# A nanobody against a Xanthomonas gas vesicle protein

The target, a gas vesicle protein from Xanthomonas: MDWYLQKLVGIANTSDVQFGVTLFVEGIVISGQLVSGKRYFEAFAQEFSAAYPGGADEKEDIRRAFASHASIYDSEDDTQQSSTPPQFIHLIESRCFSPGGQPLPSNRGVLWRGKVNAVSGFTLGSLSAD

The starting nanobody: QVQLQESGGGLVQAGGSLRLSCAASGRTYIINTMGWFRQAPGKEREFVAAIRLRKGGTKYVDSVKGRFTISRDNSKNTVYLEMNSLKPEDTAVYYCGAIRRYNLNLDLESAYDYWGQGTQVTVSS

Predicted structure:
């Protein structure tokens, strides 16, 4: 478990700061914008509900259901100092880079969530596809 | 990716009030800050106010402090500019902008990645 990466994730979870990062995970390079878990779940809810084939009320019900997980990361609800280091890292606008291949997806970044302890290395800065 | 639509402009007498709205649509989770700029005829676009969407920090140009209030409604992906005690020199096209990345400089025009089409505010004397 990389304590320094956990610290950066913690900063993102408790503030509105975000970081461009490049992560090494299982031989694959993953690059994107490190954000709070709250922001990730809100973004996930938006993407999923927008793709749902129902009407506006059904889409909003779906969005609200998935967005409810964002409250797990409310730092104000943890008025005592959070003593639990973050176990997960959340990216928006992320892409995977495999050896010799084009970034996936090639058109735009996607949402990505992973375990901090699965990251074998990291650097600040996100990779541009062009 | 993100579209911005202003509304609420119009004609108002000096001393009056007006509330501008800017609705964001598309992949709104990629933006961090929204703000207002204005451009009077023959002048350069100038910063008016901005708000950080997640923590609510605000910035205002000195000439509007105490008269204008920026606020947000995240459930509607919308920010508002409530303009009170309006003066003829507030007459301008008001533009909504949004910043994609985290940026310390909320008043820097070049930091804004997305722009609306503008809404006219006219304050008669």
């Amino acid at each position: 478990m990389d304590w320094y990466l956990q610290k950066l994730v913690g900063i993102a979870n408790t503030s509105d700061v975000q970081f461009g990062v490049t992560l090494f995970v299982e031989g694959i390079v993953i690059s994107g914008q490190l954000v709070s878990g709250k922001r990730y779940f809100e973004a996930f809810a938006q993407e999923f509900s927008a793709a749902y084939p129902g009407g506006a009320d059904e889409k909003e019900d779906i969005r609200r259901a998935f967005a409810s997980h964002a409250s797990i990361y409310d730092s104000e609800d943890d008025t005592q100092q959070s003593s639990t280091p973050p176990q997960f890292i959340h990216l928006i606008e992320s892409r995977c880079f495999s050896p010799g291949g084009q970034p996936l997806p090639s058109n735009r970044g996607v949402l990505w969530r992973g375990k901090v302890n699965a990251v074998s290395g990291f650097t600040l800065g996100s990779l541009s596809a062009d | 990716q993100v579209q911005l639509q202003e509304s609420g402009g119009g004609l108002v007498q000096a001393g009056g009030s007006l509330r501008l709205s800017c609705a964001a649509s598309g992949r709104t989770y990629i933006i961090n800050t929204m703000g207002w700029f204005r451009q009077a005829p023959g002048k350069e676009r100038e910063f008016v106010a901005a708000i950080r969407l997640r923590k609510g920090g605000t910035k205002y140009v000195d000439s509007v402090k105490g008269r204008f209030t920026i606020s947000r409604d995240n459930s509607k992906n919308t920010v508002y500019l409530e303009m009170n005690s309006l003066k003829p020199e507030d007459t301008a096209v008001y533009y909504c902008g949004a910043i994609r990345r985290y940026n310390l400089n909320l008043d820097l025009e070049s930091a804004y990645d997305y722009w609306g089409q503008g809404t006219q505010v006219t304050v008669s004397s």

The site spans a helical stretch of the target from Lys38 to Glu47, a segment from Asn13 to Gln18, and nearby residues including Gln33, Glu93 and Arg108. All three binding loops of the nanobody, CDR1 to CDR3, reach it. Numbering is sequential along each chain and follows no antibody scheme. Every structure and outcome here is a computed prediction, untested by experiment.

## CDR1 and CDR2 around the target's Arg39 and Asp16

The first candidate has arginine in place of Ile30, which lies against the target's Glu93, and tyrosine in place of Arg54, which rests on the target's Arg39. The predicted verdict is strongly detrimental. No reliable pose emerges, and this pair alone cannot show which mutation is responsible.

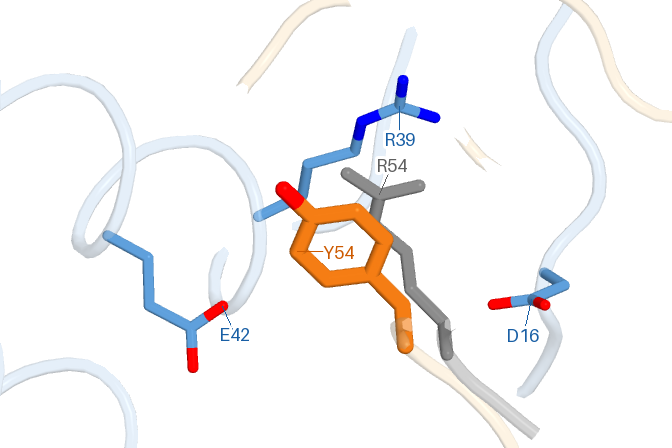
Tyrosine in place of Arg54 near the target's Asp16, Arg39 and Glu42, with the old side chain gray, the new one orange and target residues blue. Here and below, any dashes link polar atoms that lie close in one sampled model; the discussion ignores those that don't recur across predictions.

Next comes tyrosine in place of Lys55, a CDR2 residue touching the target's Ser15 and Asp16. Predicted binding is severely impaired. The complex has no dependable arrangement, so contacts cannot explain the loss, and the starting design stays.

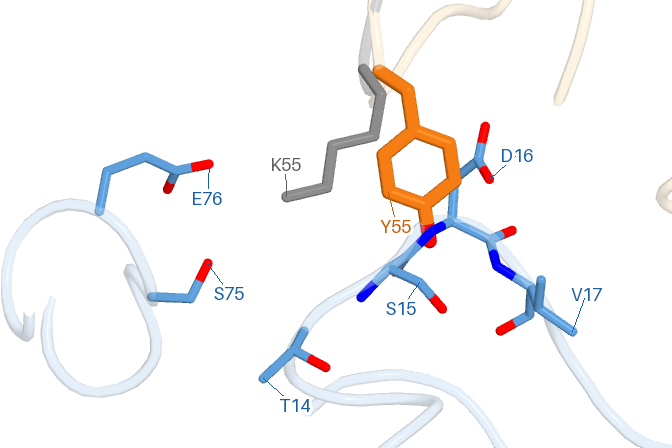
Tyrosine in place of Lys55, laid onto the earlier design's pose, with the target's Thr14 to Val17, Ser75 and Glu76.

Another candidate carries only tyrosine in place of Arg54, whose positive charge sits close to that of the target's Arg39. It is predicted to outperform the starting design and becomes the best design so far. Tyr54 lies against Arg39 and hydrogen-bonds to it, while its backbone bonds to the target's Asp16. The binder's Asn32 trades its bond to Arg39 for one to the Asp16 backbone. A neutral ring probably keeps the packing while relieving repulsion, and the result points to Arg30 as the liability in the first candidate.

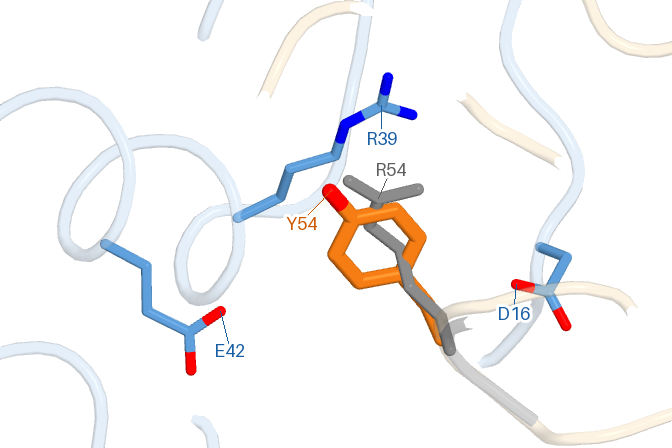
Tyrosine in place of Arg54, with the target's Asp16, Arg39 and Glu42.

## The arginines facing the target's Glu47 and Glu93

In CDR1, Arg27 forms a salt bridge with the target's Glu47, bonds to the Gly109 backbone and leans on the like-charged Arg108. In CDR3, Arg101 touches the target's Gln33 and now pairs with Glu93. With glycine in place of Arg27 and phenylalanine in place of Arg101, modelled binding drops sharply. No trustworthy pose remains. Two salt bridges are removed at once, so the blame cannot be divided.

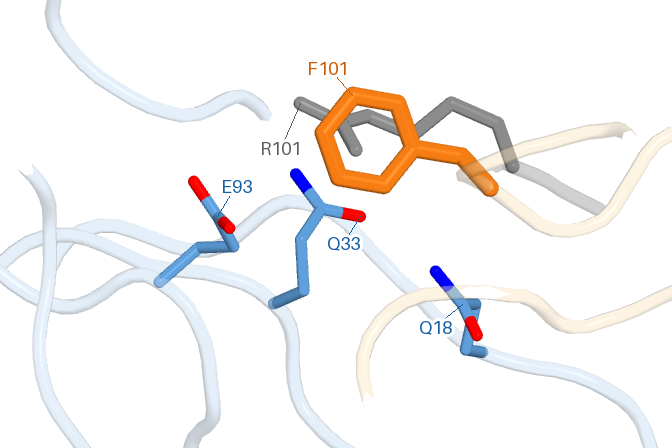
Phenylalanine in place of Arg101, with the target's Gln18, Gln33 and Glu93.

Proline in place of Arg27 changes only the residue that reaches the target's Glu47, Arg108 and Gly109. This candidate may well bind less tightly than the best design so far, according to the prediction. Pro27 makes no lasting contact, and the binder's Thr28 and Tyr29 each lose an interaction with the target's Gln46. Lost reach, a constrained backbone or both may unsettle CDR1.

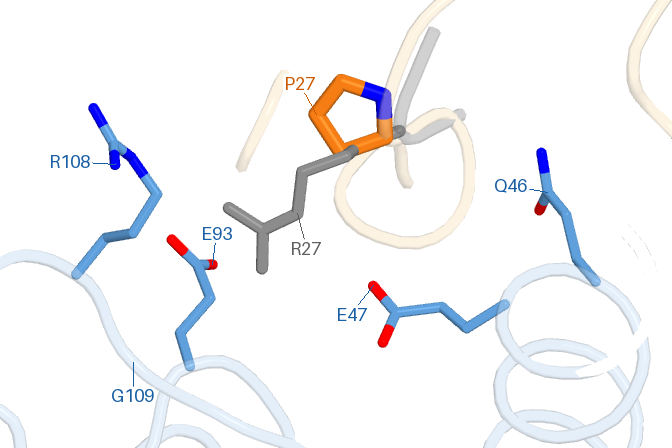
Proline in place of Arg27, with the target's Gln46, Glu47, Glu93, Arg108 and Gly109.

Histidine in place of Arg101 alters the other arginine, the partner of the target's Gln33 and Glu93. The candidate is expected to bind less tightly, so both arginines stay. His101 still touches Gln33, but the salt bridge disappears, as does the hydrogen bond from the binder's Tyr54 to Arg39. Histidine is shorter and mostly uncharged, which probably makes it a poor partner for Glu93.

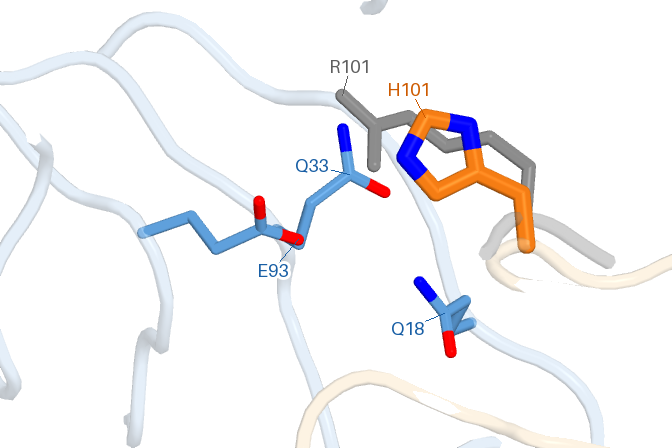
Histidine in place of Arg101, with the target's Gln18, Gln33 and Glu93.

## CDR2 between the target's Thr14 and Lys38

A further candidate combines tyrosine in place of Lys55, which now contacts the target's Thr14, Ser15 and Asp16, with lysine in place of Gly57, which only grazes Asp16. The computed verdict is beneficial, and this becomes the best design so far. Tyr55 keeps the old contacts, reaches the target's Lys38 and hydrogen-bonds to the backbones of Asn13 and Tyr73. Lys57 has no persistent partner. The binder's Tyr54 gains contacts with Lys38 and Glu42, although CDR1 gives up some with Gln46 and Glu47.

The ring and hydroxyl of Tyr55 appear to bridge separate parts of the site. Yet the same mutation fares badly in the starting design, so any benefit seems to depend on Tyr54, Lys57 or both.

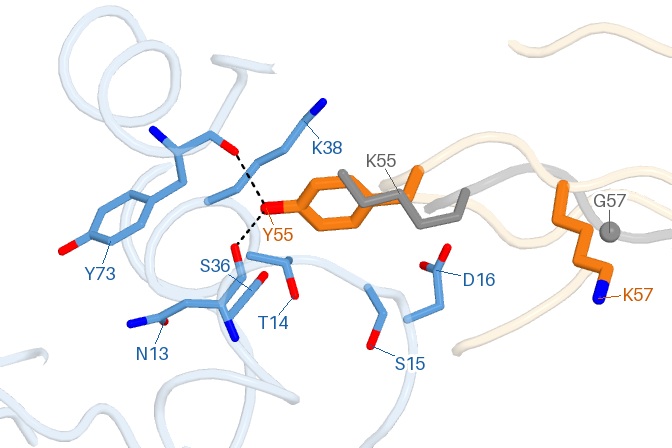
Tyrosine in place of Lys55 and lysine in place of Gly57, with the target's Asn13 to Asp16, Ser36, Lys38 and Tyr73.

Glutamate in place of Tyr54 and isoleucine in place of Tyr55 replace the rings lying on the target's Arg39 and Glu42 and on Thr14 to Asp16. Predicted binding is greatly impaired, and no credible pose is found. Glutamate might pair with Arg39 but could repel Glu42, and isoleucine lacks tyrosine's reach and hydroxyl. Either could contribute.

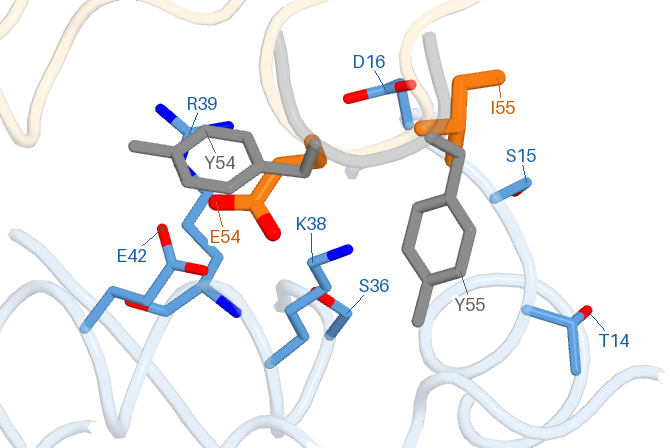
Glutamate in place of Tyr54 and isoleucine in place of Tyr55, laid onto the earlier design's pose, with target residues including Asp16, Lys38, Arg39 and Glu42.

## Other positions along the binding loops

The next binder carries isoleucine in place of Leu53, which brushes the target's Asp16, and valine in place of Ala111, a CDR3 residue with no regular target contact. It is predicted to roughly match the best design so far and is not kept. Ile53 is just as marginal and Val111 finds no partner, which probably explains the indifference.

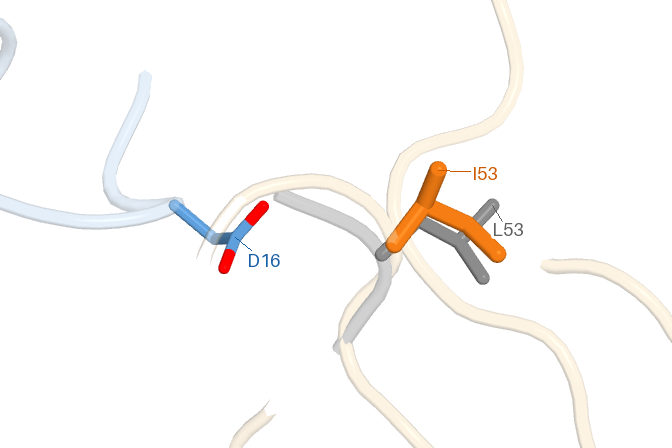
Isoleucine in place of Leu53, with the target's Asp16.

With serine in place of Leu108, another CDR3 residue that stays clear of the target, modelled binding holds about steady. Serine also makes no contact, suggesting that size and polarity here matter little to recognition. The leucine stays.

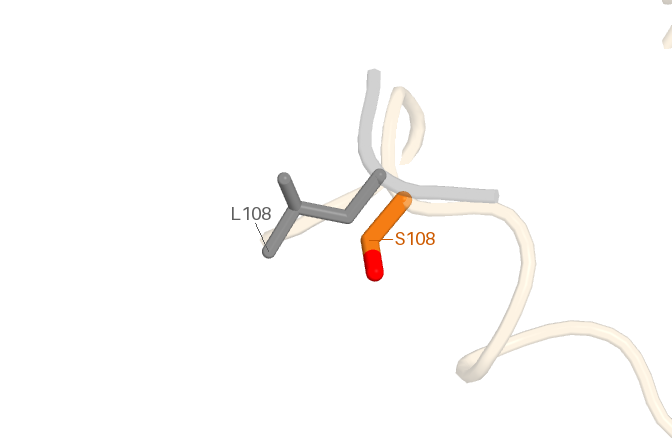
Serine in place of Leu108, with no target residue close enough to draw.

Glutamine in place of Ile31 changes a CDR1 residue whose backbone hydrogen-bonds to the target's Arg39. By prediction, this candidate may well bind about as tightly as the best design so far, which stands. Gln31 keeps the bond, presumably because a main-chain interaction asks little of the side chain.

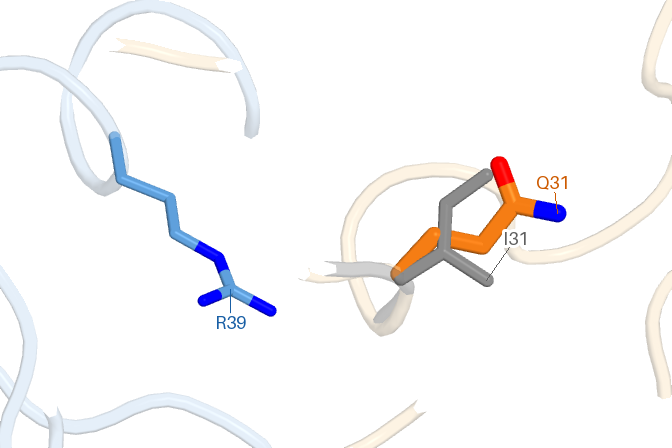
Glutamine in place of Ile31, with the target's Arg39.

Threonine in place of Gly56 adds a side chain where CDR2 only skims the target's Asp16. This candidate is expected to bind far less tightly. Thr56 makes no stable contact, the binder's Tyr54 loses its backbone bonds to Asp16 and Lys38, and its Asn32 lets go of Gln18. New salt bridges from the binder's Arg52 to Asp16 and its Lys76 to Glu42 do not compensate. Glycine probably permits a loop shape that branched threonine resists.

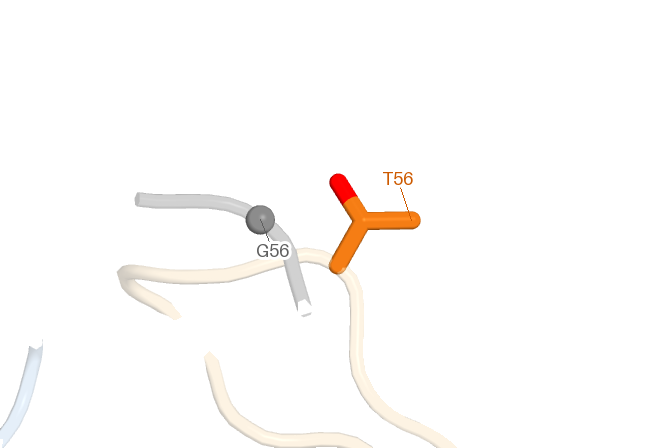
Threonine in place of Gly56, with no target residue close enough to draw.

## Around the target's Val17, Gln18 and Glu93

Leucine in place of Tyr102 removes a CDR3 ring that covers the target's Asp16 and Val17. The predicted effect is strongly detrimental. Leu102 touches only Val17, while the binder's Asn32 loses its bond to the Asp16 backbone and its framework Asn74 loses one to Glu42. The broad ring may help seat this target segment against the other loops.

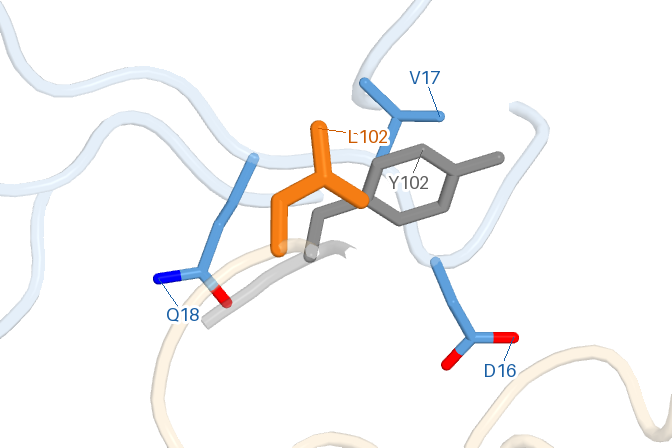
Leucine in place of Tyr102, with the target's Asp16, Val17 and Gln18.

Isoleucine in place of Leu53, at the fringe of the target's Asp16, returns alongside leucine in place of Arg100, which forms a salt bridge with the target's Glu93. Predicted binding is essentially unchanged, and neither mutation is kept. Ile53 remains peripheral, and Leu100 lightly touches the target's Gln18 and Arg39. The lost bridge seems dispensable, perhaps because the binder's Arg101 also pairs with Glu93.

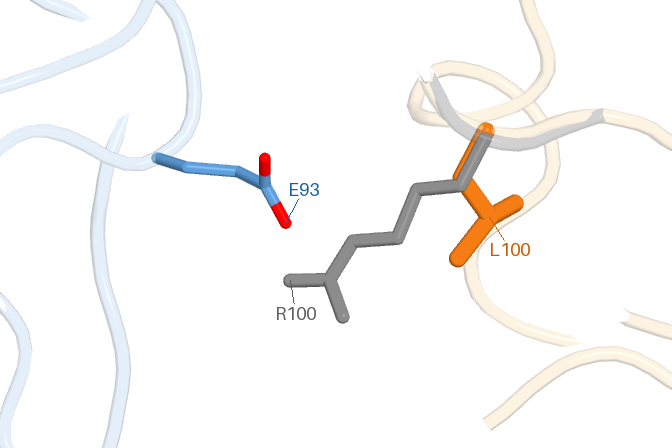
Leucine in place of Arg100, with the target's Glu93.

Aspartate in place of Asn32 changes a residue bonded to the target's Gln18 and Asp16 backbone, while leucine in place of Tyr55 removes the ring linking Asn13, Lys38 and Tyr73. This binder is predicted to fall far short of the best design so far and has no convincing pose. Aspartate loses a hydrogen-bond donor and brings negative charge near Asp16, and leucine has no hydroxyl, but their effects cannot be separated.

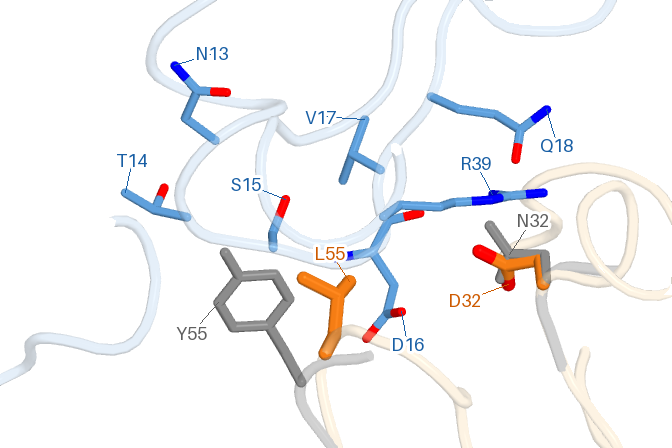
Aspartate in place of Asn32 and leucine in place of Tyr55, laid onto the earlier design's pose, with the target's Asn13 to Gln18 and Arg39.

## The interface as a whole

The best design overall carries Tyr54, Tyr55 and Lys57: QVQLQESGGGLVQAGGSLRLSCAASGRTYIINTMGWFRQAPGKEREFVAAIRLYYGKTKYVDSVKGRFTISRDNSKNTVYLEMNSLKPEDTAVYYCGAIRRYNLNLDLESAYDYWGQGTQVTVSS

It is predicted to bind far better than the start, with a confidently modelled interface.

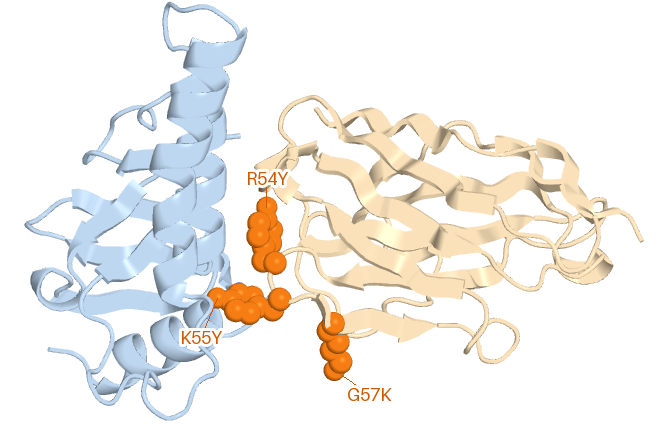
The final complex, with the target pale blue, the binder pale orange and the side chains that differ from the start as orange spheres.

The predictions favor a neutral aromatic at binder position 54, against the target's Arg39 and Glu42. They favor tyrosine at 55 in the company of Tyr54 and Lys57, glycine at 56, and tyrosine at 102 over the target's Asp16 and Val17. Position 101 appears to need a long cation for Glu93, and arginine is preferred at 27, although its salt bridge is absent from the final model.

In CDR1, the backbone of residues 29 to 31 holds the target's Arg39, Asn32 bonds to Asp16 and Gln18, and Tyr29, never varied, lies against Ala43, Glu47, Ile92 and Leu111. Binder positions 31, 53, 100, 108 and 111 tolerate the mutations tried. The predictions argue against arginine at 30 or 54, proline at 27, threonine at 56 and leucine at 102, and they suggest caution with aliphatic residues at 55 or acidic ones at 32 and 54, which appear only in paired mutations.